The starting design is a 121-residue nanobody that sits across helices and a strand of its target, a RelE/ParE family toxin from a Bacteroidota type II toxin-antitoxin system.

Target: MEQKPKFQVVYMQEAIEFLQSLNEKVRDKIAYNIGKSMLVLDKELFKKLDNTDIWEFRTIYNGMAYRLLAFWDTDTDTLVVATHGFTKKSQKTPPKEIAKAQEIRKKYFNSKNK

Starting design: QWQLVESGGGLVQAGGSLRLSCTASGFTIGFFAMAWYRQTAGNEREWVAFIGMIGQTSYAKSVKGRFTISRDNAKNTVYLQMNSLKPEDTAVYYCATVNGANPDSREPLYWGQGTPVTVSS

Predicted structure:
């Protein structure tokens, strides 16, 4: 029996550009982990950032931490919009990356409500 | 840069089978849903089959039960197994990437060059 995903992912252009900047093995690992997140809740792979509506896809490969920030399209409940990505240099997600995702999310919903 | 290359098309007798392949370069198909479309002369491309990121599939009514879409993310490749072919399956077949989940829908992000399939009676 074919498994049904809990959500679908749409990638904004900046997220695609980030993924394209990575070598193939890193991309493959990230894609695999996003696919797992669509089937099973795992905070090591997909986690809500505290006190925000921003979520984070998480991958570690060869000791490097790769992050793709995202938000739920609340109008559909089953769509996750990936905004952009970065490599994580510290324990915490940088506040500027969170703010960037929040701004993108705001613009996304504003364009839908015109 | 981003390329999708289809192969495996050709001439086949009605009732026969073909397996189409679509290999991506410059990007990883594992992030996307993938689809096959086909086009006859003078007509718009018509959706044939869809496969989601995690392998969920759907098919146009005209091919259900005869065609099978599959993906091998490790090889960055999508396949269309076409069985019990009919002359009306004659078309150029295109592989495409879909950003999101809608099998009925949306303009694909990227198209392949196409591979011609001719089914003779």
């Amino acid at each position: 029996m074919e498994q049904k995903p809990k959500f679908q992912v749409v990638y904004m252009q900046e997220a695609i550009e980030f993924l394209q900047s990575l070598n193939e093995k890193v991309r493959d690992k990230i894609a695999y982990n996003i696919g797992k997140s669509m089937l099973v809740l795992d905070k090591e792979l997909f986690k809500k950032l505290d006190n925000t509506d921003i979520w984070e896809f998480r991958t570690i490969y060869n000791g490097m931490a790769y992050r793709l920030l995202a938000f739920w399209d609340t109008d559909t409940d089953t769509l996750v919009v990936a905004t952009h990505g970065f490599t994580k240099k510290s324990q915490k997600t940088p506040p500027k990356e969170i703010a960037k995702a929040q701004e993108i999310r705001k613009k996304y919903f504003n364009s839908k409500n015109k | 840069q981003w390329q999708l290359v289809e192969s495996g098309g050709g001439l086949v007798q009605a009732g026969g089978s073909l397996r189409l392949s679509c290999t991506a370069s410059g990007f990883t198909i594992g992030f996307f849903a993938m689809a096959w479309y086909r086009q006859t002369a003078g007509n718009e491309r018509e959706w044939v089959a869809f496969i989601g990121m995690i392998g969920q599939t759907s098919y146009a009514k005209s091919v259900k039960g005869r065609f099978t879409i599959s993906r091998d993310n490790a090889k960055n490749t999508v396949y269309l197994q076409m069985n019990s072919l009919k002359p009306e399956d004659t078309a150029v077949y295109y592989c495409a990437t879909v950003n999101g989940a809608n099998p009925d829908s949306r303009e694909p992000l990227y198209w392949g060059q196409g591979t011609p399939v001719t089914v003779s009676s």

All structures and outcomes here are computed, not measured, and may be mistaken. Numbering is sequential along each chain, not by an antibody scheme.

In the binder's CDR1 loop, Phe31 nestles among target Tyr11, Leu19, Arg27, Ile30, Ala31 and Ile34. In CDR2, Ile54 covers target Pro5, Gly35, Met38 and Leu39. In CDR3, Asn99 lies against target Val10 and Tyr11. Each design mutates the best binder so far, the incumbent, and is compared with it.

Q: With aspartate in place of Ile54 and glutamine in place of Gly100, binding stays about equal. True or false?

A: False; it is predicted to be far worse, and no reliable pose emerges. Aspartate probably suits Ile54's greasy patch poorly, while glutamine may crowd target Val9 and Val10, which Gly100 grazes.

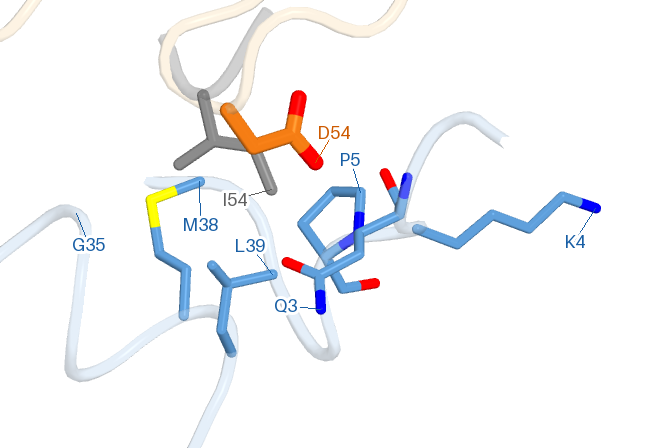
Aspartate (orange) in place of Ile54 (gray), overlaid on the earlier pose, with target Pro5, Met38 and Leu39 (blue). Each close-up shows one of several predicted models, with close polar atoms joined by dashes; the discussion ignores those that don't recur across predictions.

Q: Suppose we put tyrosine in place of Gly55 and lysine in place of Gln56. What happens to binding?

A: It is predicted to weaken greatly, and the binder's placement becomes uncertain. Gly55 has no stable contact but may give the loop needed flexibility; lysine may disturb Gln56's fit against target Pro5.

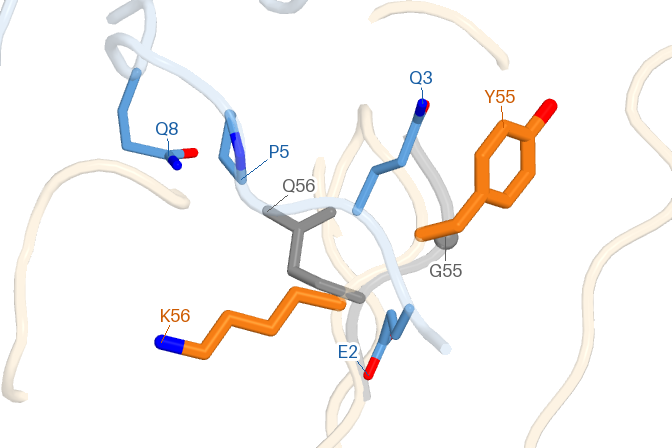
Tyrosine and lysine in place of Gly55 and Gln56, overlaid near target Pro5 and Gln8.

Q: How does a design fare with phenylalanine in place of Gly30 and lysine in place of Gln56?

A: Far worse in the prediction, with no dependable pose. Gly30 just brushes target Ala31, so a ring might collide with that helix, though Lys56 could also be responsible.

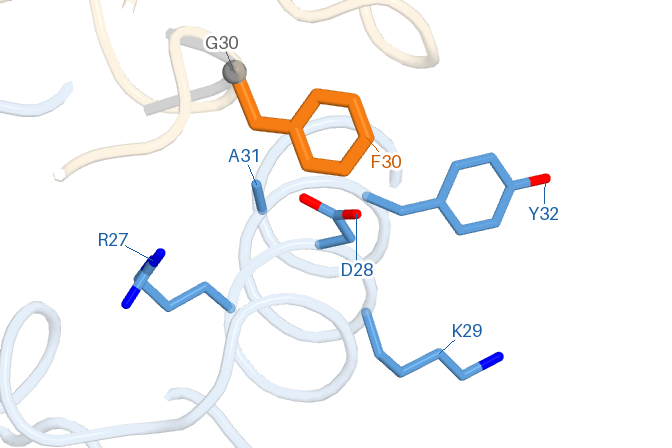
Phenylalanine in place of Gly30, overlaid near target Asp28, Ala31 and Tyr32.

Q: Does leucine in place of Phe31, with valine in place of Arg106, help or harm?

A: It helps predicted binding, and this design becomes the incumbent. Leu31 keeps the backbone hydrogen bond to target Tyr11, though it no longer presses against Tyr11 or Ile34. Binder Leu109 gains target Ile16, and binder Ile54 loses target Met38. Neither residue at 106 makes steady contact, so the smaller leucine may be letting the binder settle differently, but its effect is not isolated.

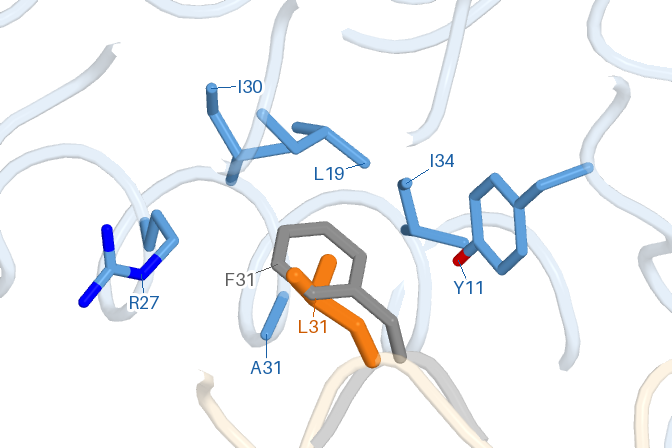
Leucine in place of Phe31, among target Tyr11, Leu19, Arg27 and Ile34.

Q: With valine in place of Ile54 and lysine in place of Tyr110, binding matches the incumbent's. True or false?

A: False; predicted binding is far better, and both mutations carry forward. Val54 retains target Pro5, Gly35 and Leu39 and recovers Met38, suggesting that a shorter branched side chain fits more snugly. Tyr110's faint contact with target Gln20 disappears, as does binder Leu31's contact with target Ile30. Either mutation could supply the gain.

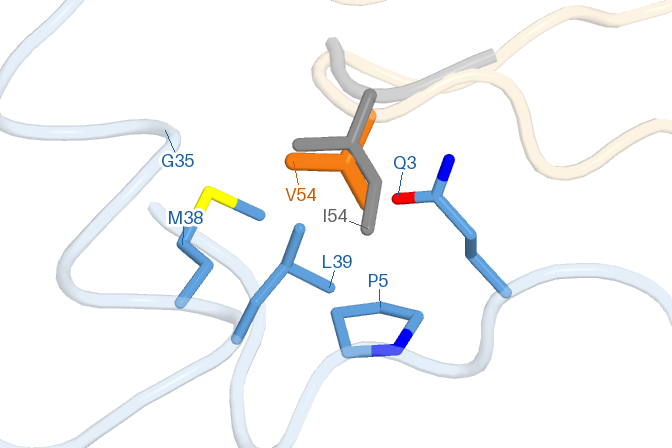
Valine in place of Ile54, beside target Pro5, Gly35, Met38 and Leu39.

Q: Suppose we introduce tyrosine in place of Phe27 and isoleucine in place of Asn99. What follows?

A: Modelled binding drops sharply, and the pose is unreliable. Asn99 hydrogen-bonds to the backbone of target Tyr11, which isoleucine's side chain cannot do. That seems the likelier cause, since Phe27 only skims target Gln20 and Arg27.

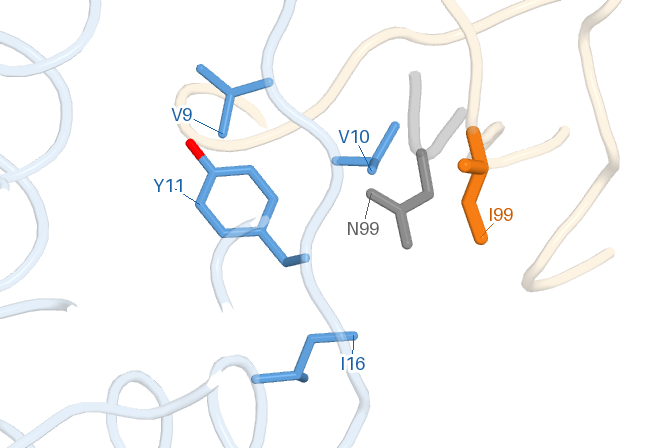
Isoleucine in place of Asn99, beside target Val10 and Tyr11.

Q: How does the binder fare with glycine in place of Leu31 and tryptophan in place of Phe32?

A: It is predicted to fare far worse, without a settled placement. Glycine removes the side chain lying between target Tyr11, Leu19, Arg27 and Ala31, and tryptophan may be too large for Phe32's spot against target Tyr11.

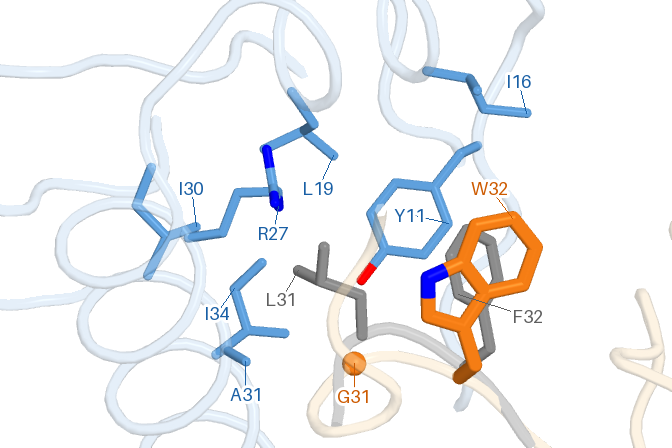
Glycine and tryptophan in place of Leu31 and Phe32, overlaid near target Tyr11 and Leu19.

Q: Plainly, does glycine in place of Val54, with lysine in place of Ser58, help or harm?

A: It harms predicted binding. Valine's hydrophobic contacts give way to glancing ones with target Gln3 and Met38, although binder Leu31 regains target Ile30. Position 58 has no steady contact either way, so the uncovered patch is the probable cost.

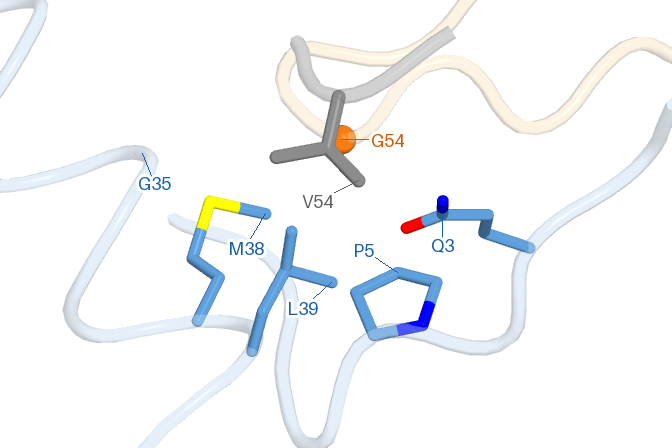
Glycine in place of Val54, beside target Pro5, Met38 and Leu39.

Q: Tyrosines in place of Leu31 and Gln56 leave binding about equal. True or false?

A: False; computed binding is far worse, with no trustworthy pose. Tyrosine may be too long and polar for Leu31's pocket. The other mutation removes Gln56, which in the incumbent hydrogen-bonds to target Gln8.

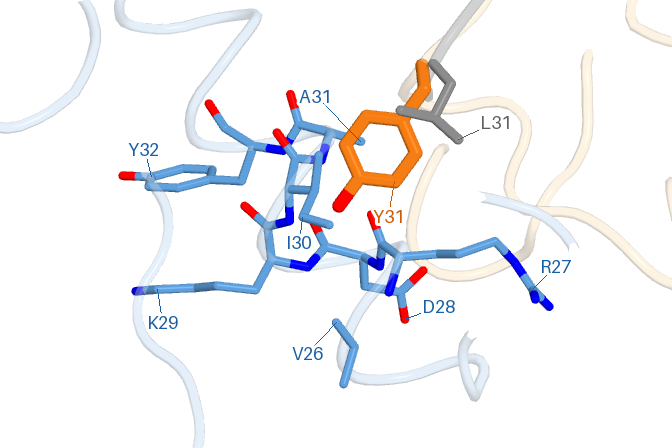
Tyrosine in place of Leu31, overlaid near target Arg27, Ile30 and Ala31.

Q: Suppose the binder has aspartate in place of Leu31 and valine in place of Asn99. What happens?

A: Binding is expected to weaken greatly, and the pose is unresolved. Burying a charge in leucine's largely nonpolar pocket is probably costly, and valine cannot reproduce asparagine's hydrogen bond to the target backbone.

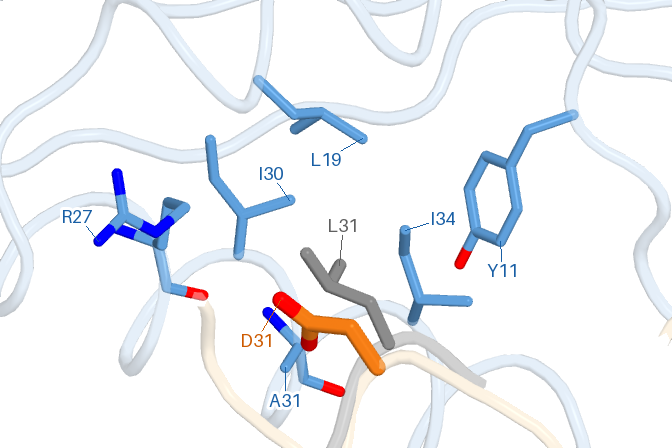
Aspartate in place of Leu31, overlaid near target Tyr11, Leu19 and Arg27.

Q: How does a design with phenylalanine in place of Leu31 and glycine in place of Val54 compare?

A: It fares far worse in the prediction. Phe31 adds target Ile30 and Ile34 to leucine's contacts, but Gly54 hardly reaches its patch, and binder Thr28 stops resting against target Arg27. The drop exceeds that of the earlier Gly54 design, hinting that leucine suits position 31 better, though that design also carries Lys58.

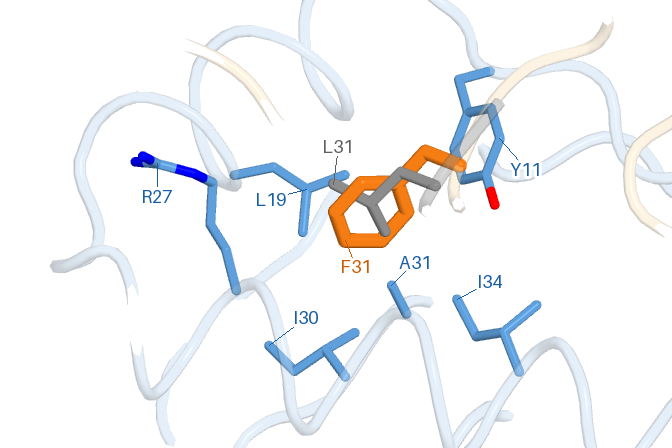
Phenylalanine in place of Leu31, among target Tyr11, Ile30 and Ile34.

Q: Does tryptophan in place of Gly26, with aspartate in place of Phe27, help or harm?

A: It severely harms predicted binding, leaving no credible pose. Both original residues only graze the target around Arg27, so lost contacts explain little. The mutations may distort CDR1.

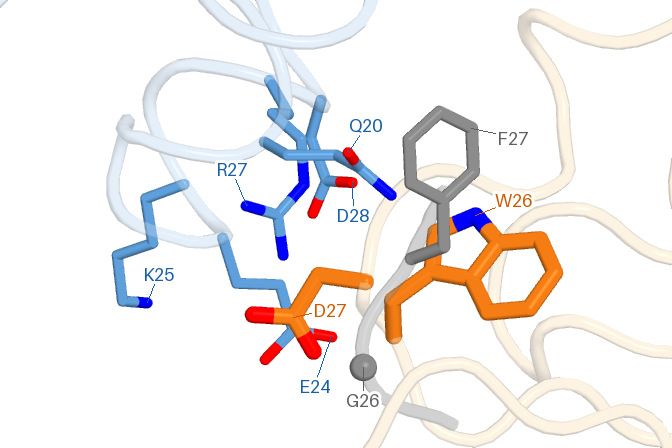
Tryptophan and aspartate in place of Gly26 and Phe27, overlaid near target Glu24 and Arg27.

Q: With arginine in place of Phe27 and tyrosine in place of Asn99, binding is about unchanged. True or false?

A: False; it is predicted to be far worse, and placement is doubtful. Tyrosine probably cannot fit where Asn99 bonds to the target strand, and arginine may unsettle CDR1.

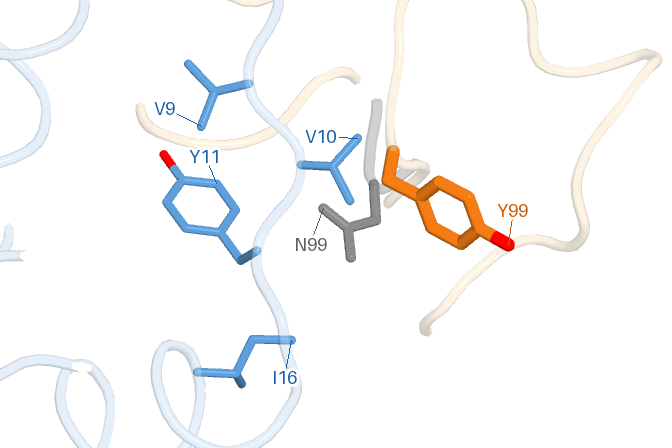
Tyrosine in place of Asn99, overlaid near target Val10 and Tyr11.

Q: Suppose we use asparagine in place of Leu31 and threonine in place of Phe32. What becomes of binding?

A: It falls steeply in the model, with no clear pose. Both original side chains lean on target Tyr11, and small polar replacements probably cover its ring poorly.

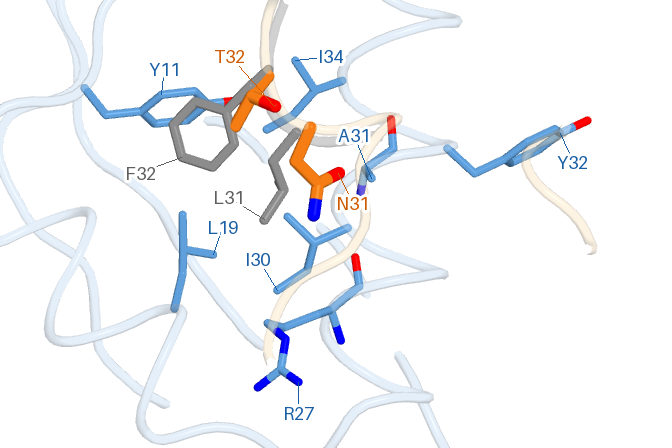
Asparagine and threonine in place of Leu31 and Phe32, overlaid near target Tyr11 and Leu19.

Q: Briefly, how does isoleucine in place of Phe27, with valine in place of Phe32, fare?

A: Far worse, by prediction. Val32 loses target Tyr11, apparently lacking the reach, and Ile27 brushes only target Arg27. Binder Thr28 no longer lies against that arginine, though binder Leu31 picks up target Ile30.

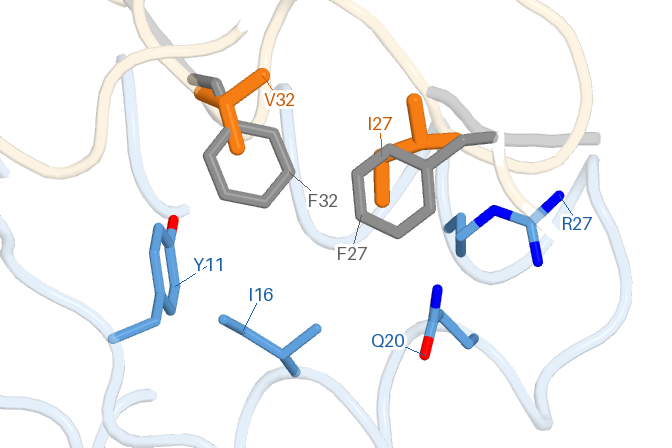
Isoleucine and valine in place of Phe27 and Phe32, near target Tyr11, Gln20 and Arg27.

Q: Does leucine in place of Gln56, with serine in place of Thr57, help or harm?

A: It harms modelled binding. Leu56 still meets target Pro5 but cannot hydrogen-bond to target Gln8, a plausible cause. Ser57 also gives up a marginal contact with target Glu2.

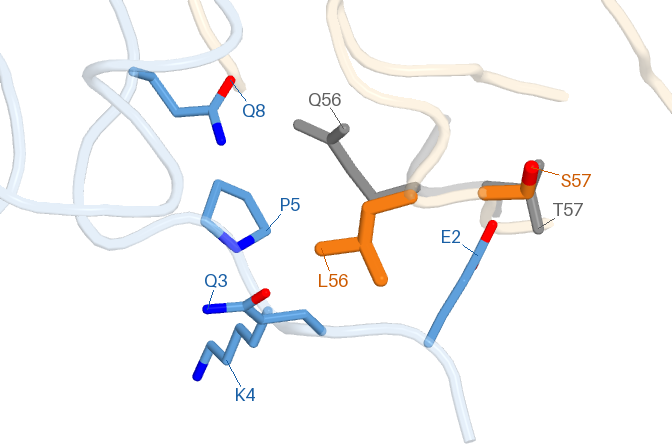
Leucine and serine in place of Gln56 and Thr57, near target Glu2, Pro5 and Gln8.

Q: Aspartate in place of Thr57 and tyrosine in place of Gly100 make little difference. True or false?

A: False; predicted binding is far worse. Only faint contacts with target Glu2 and Val10 vanish, which hardly explains the drop. Aspartate may repel that glutamate, or tyrosine may strain CDR3.

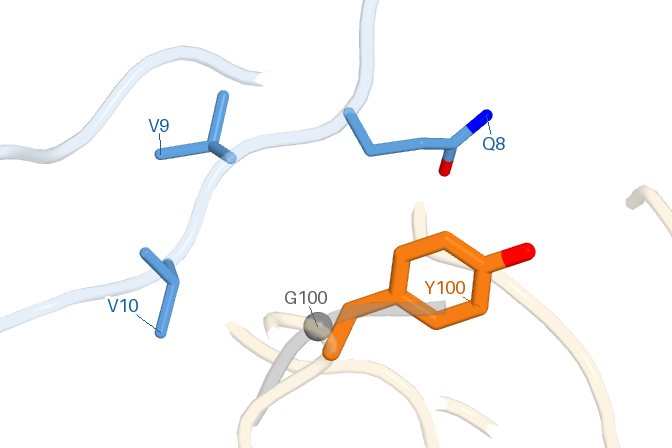
Tyrosine in place of Gly100, beside target Gln8, Val9 and Val10.

Q: Suppose we try tryptophan in place of Leu31 and phenylalanine in place of Asn99. What results?

A: Much weaker predicted binding, and no convincing pose. Tryptophan may overfill leucine's pocket, while phenylalanine's ring cannot make Asn99's hydrogen bond to target Tyr11.

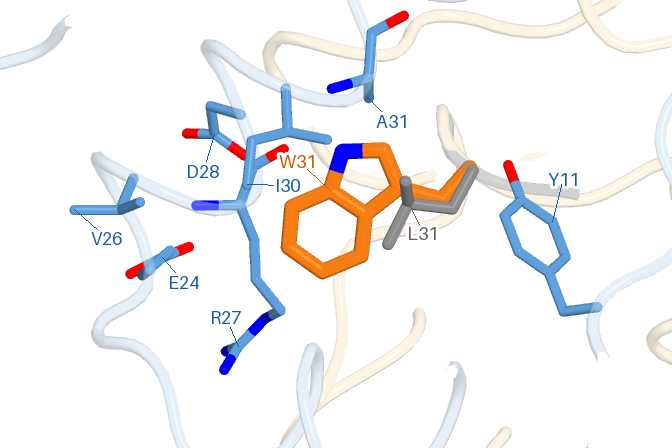
Tryptophan in place of Leu31, overlaid near target Tyr11, Arg27 and Ile30.

Q: Does glutamine in place of Leu31, with phenylalanine in place of Gln56, help or harm?

A: It greatly harms computed binding, and the pose is uncertain. The chemistry seems mismatched twice: an amide replaces leucine in a greasy pocket, and a nonpolar ring replaces the hydrogen-bond partner of target Gln8.

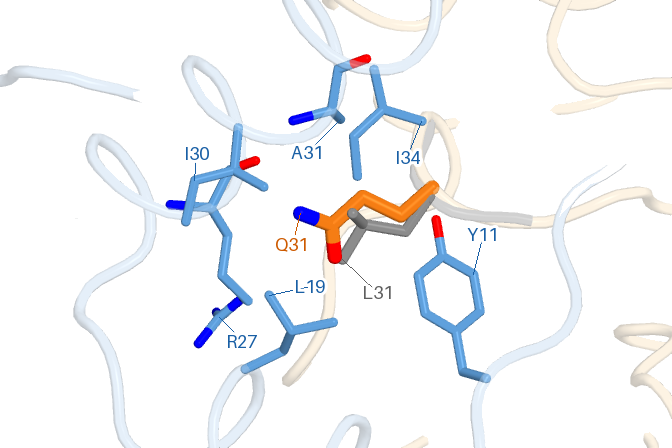
Glutamine in place of Leu31, overlaid near target Tyr11, Leu19 and Ala31.

The best design overall has leucine in place of Phe31, valine in place of Ile54, valine in place of Arg106 and lysine in place of Tyr110. It is predicted to bind far better than the start, with a confidently modelled interface.

Final design: QWQLVESGGGLVQAGGSLRLSCTASGFTIGLFAMAWYRQTAGNEREWVAFIGMVGQTSYAKSVKGRFTISRDNAKNTVYLQMNSLKPEDTAVYYCATVNGANPDSVEPLKWGQGTPVTVSS

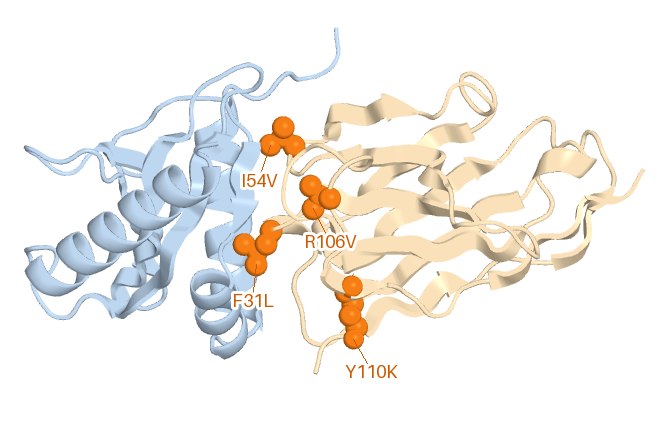
The final complex, with the target pale blue, the binder pale orange and the mutated side chains as orange spheres.

The predictions favor compact hydrophobic side chains at two binder positions: Leu31 between target Tyr11 and the neighboring helices, and Val54 over target Pro5, Gly35, Met38 and Leu39. Binder Phe32 supplies an aromatic ring against target Tyr11, while binder Met53 and Leu109 add nonpolar contacts.

They also favor keeping polar partners: binder Asn99 for the backbone of target Tyr11, binder Gln56 for target Gln8, and binder Thr28 for target Arg27 and Asp28.

Because mutations come in pairs, each preference is an inference. Within that limit, the predictions argue against glycine, polar residues or oversized rings at binder position 31, glycine or aspartate at 54, hydrophobic replacements at 56 and 99, and replacing Phe27, Phe32 or the loop glycines.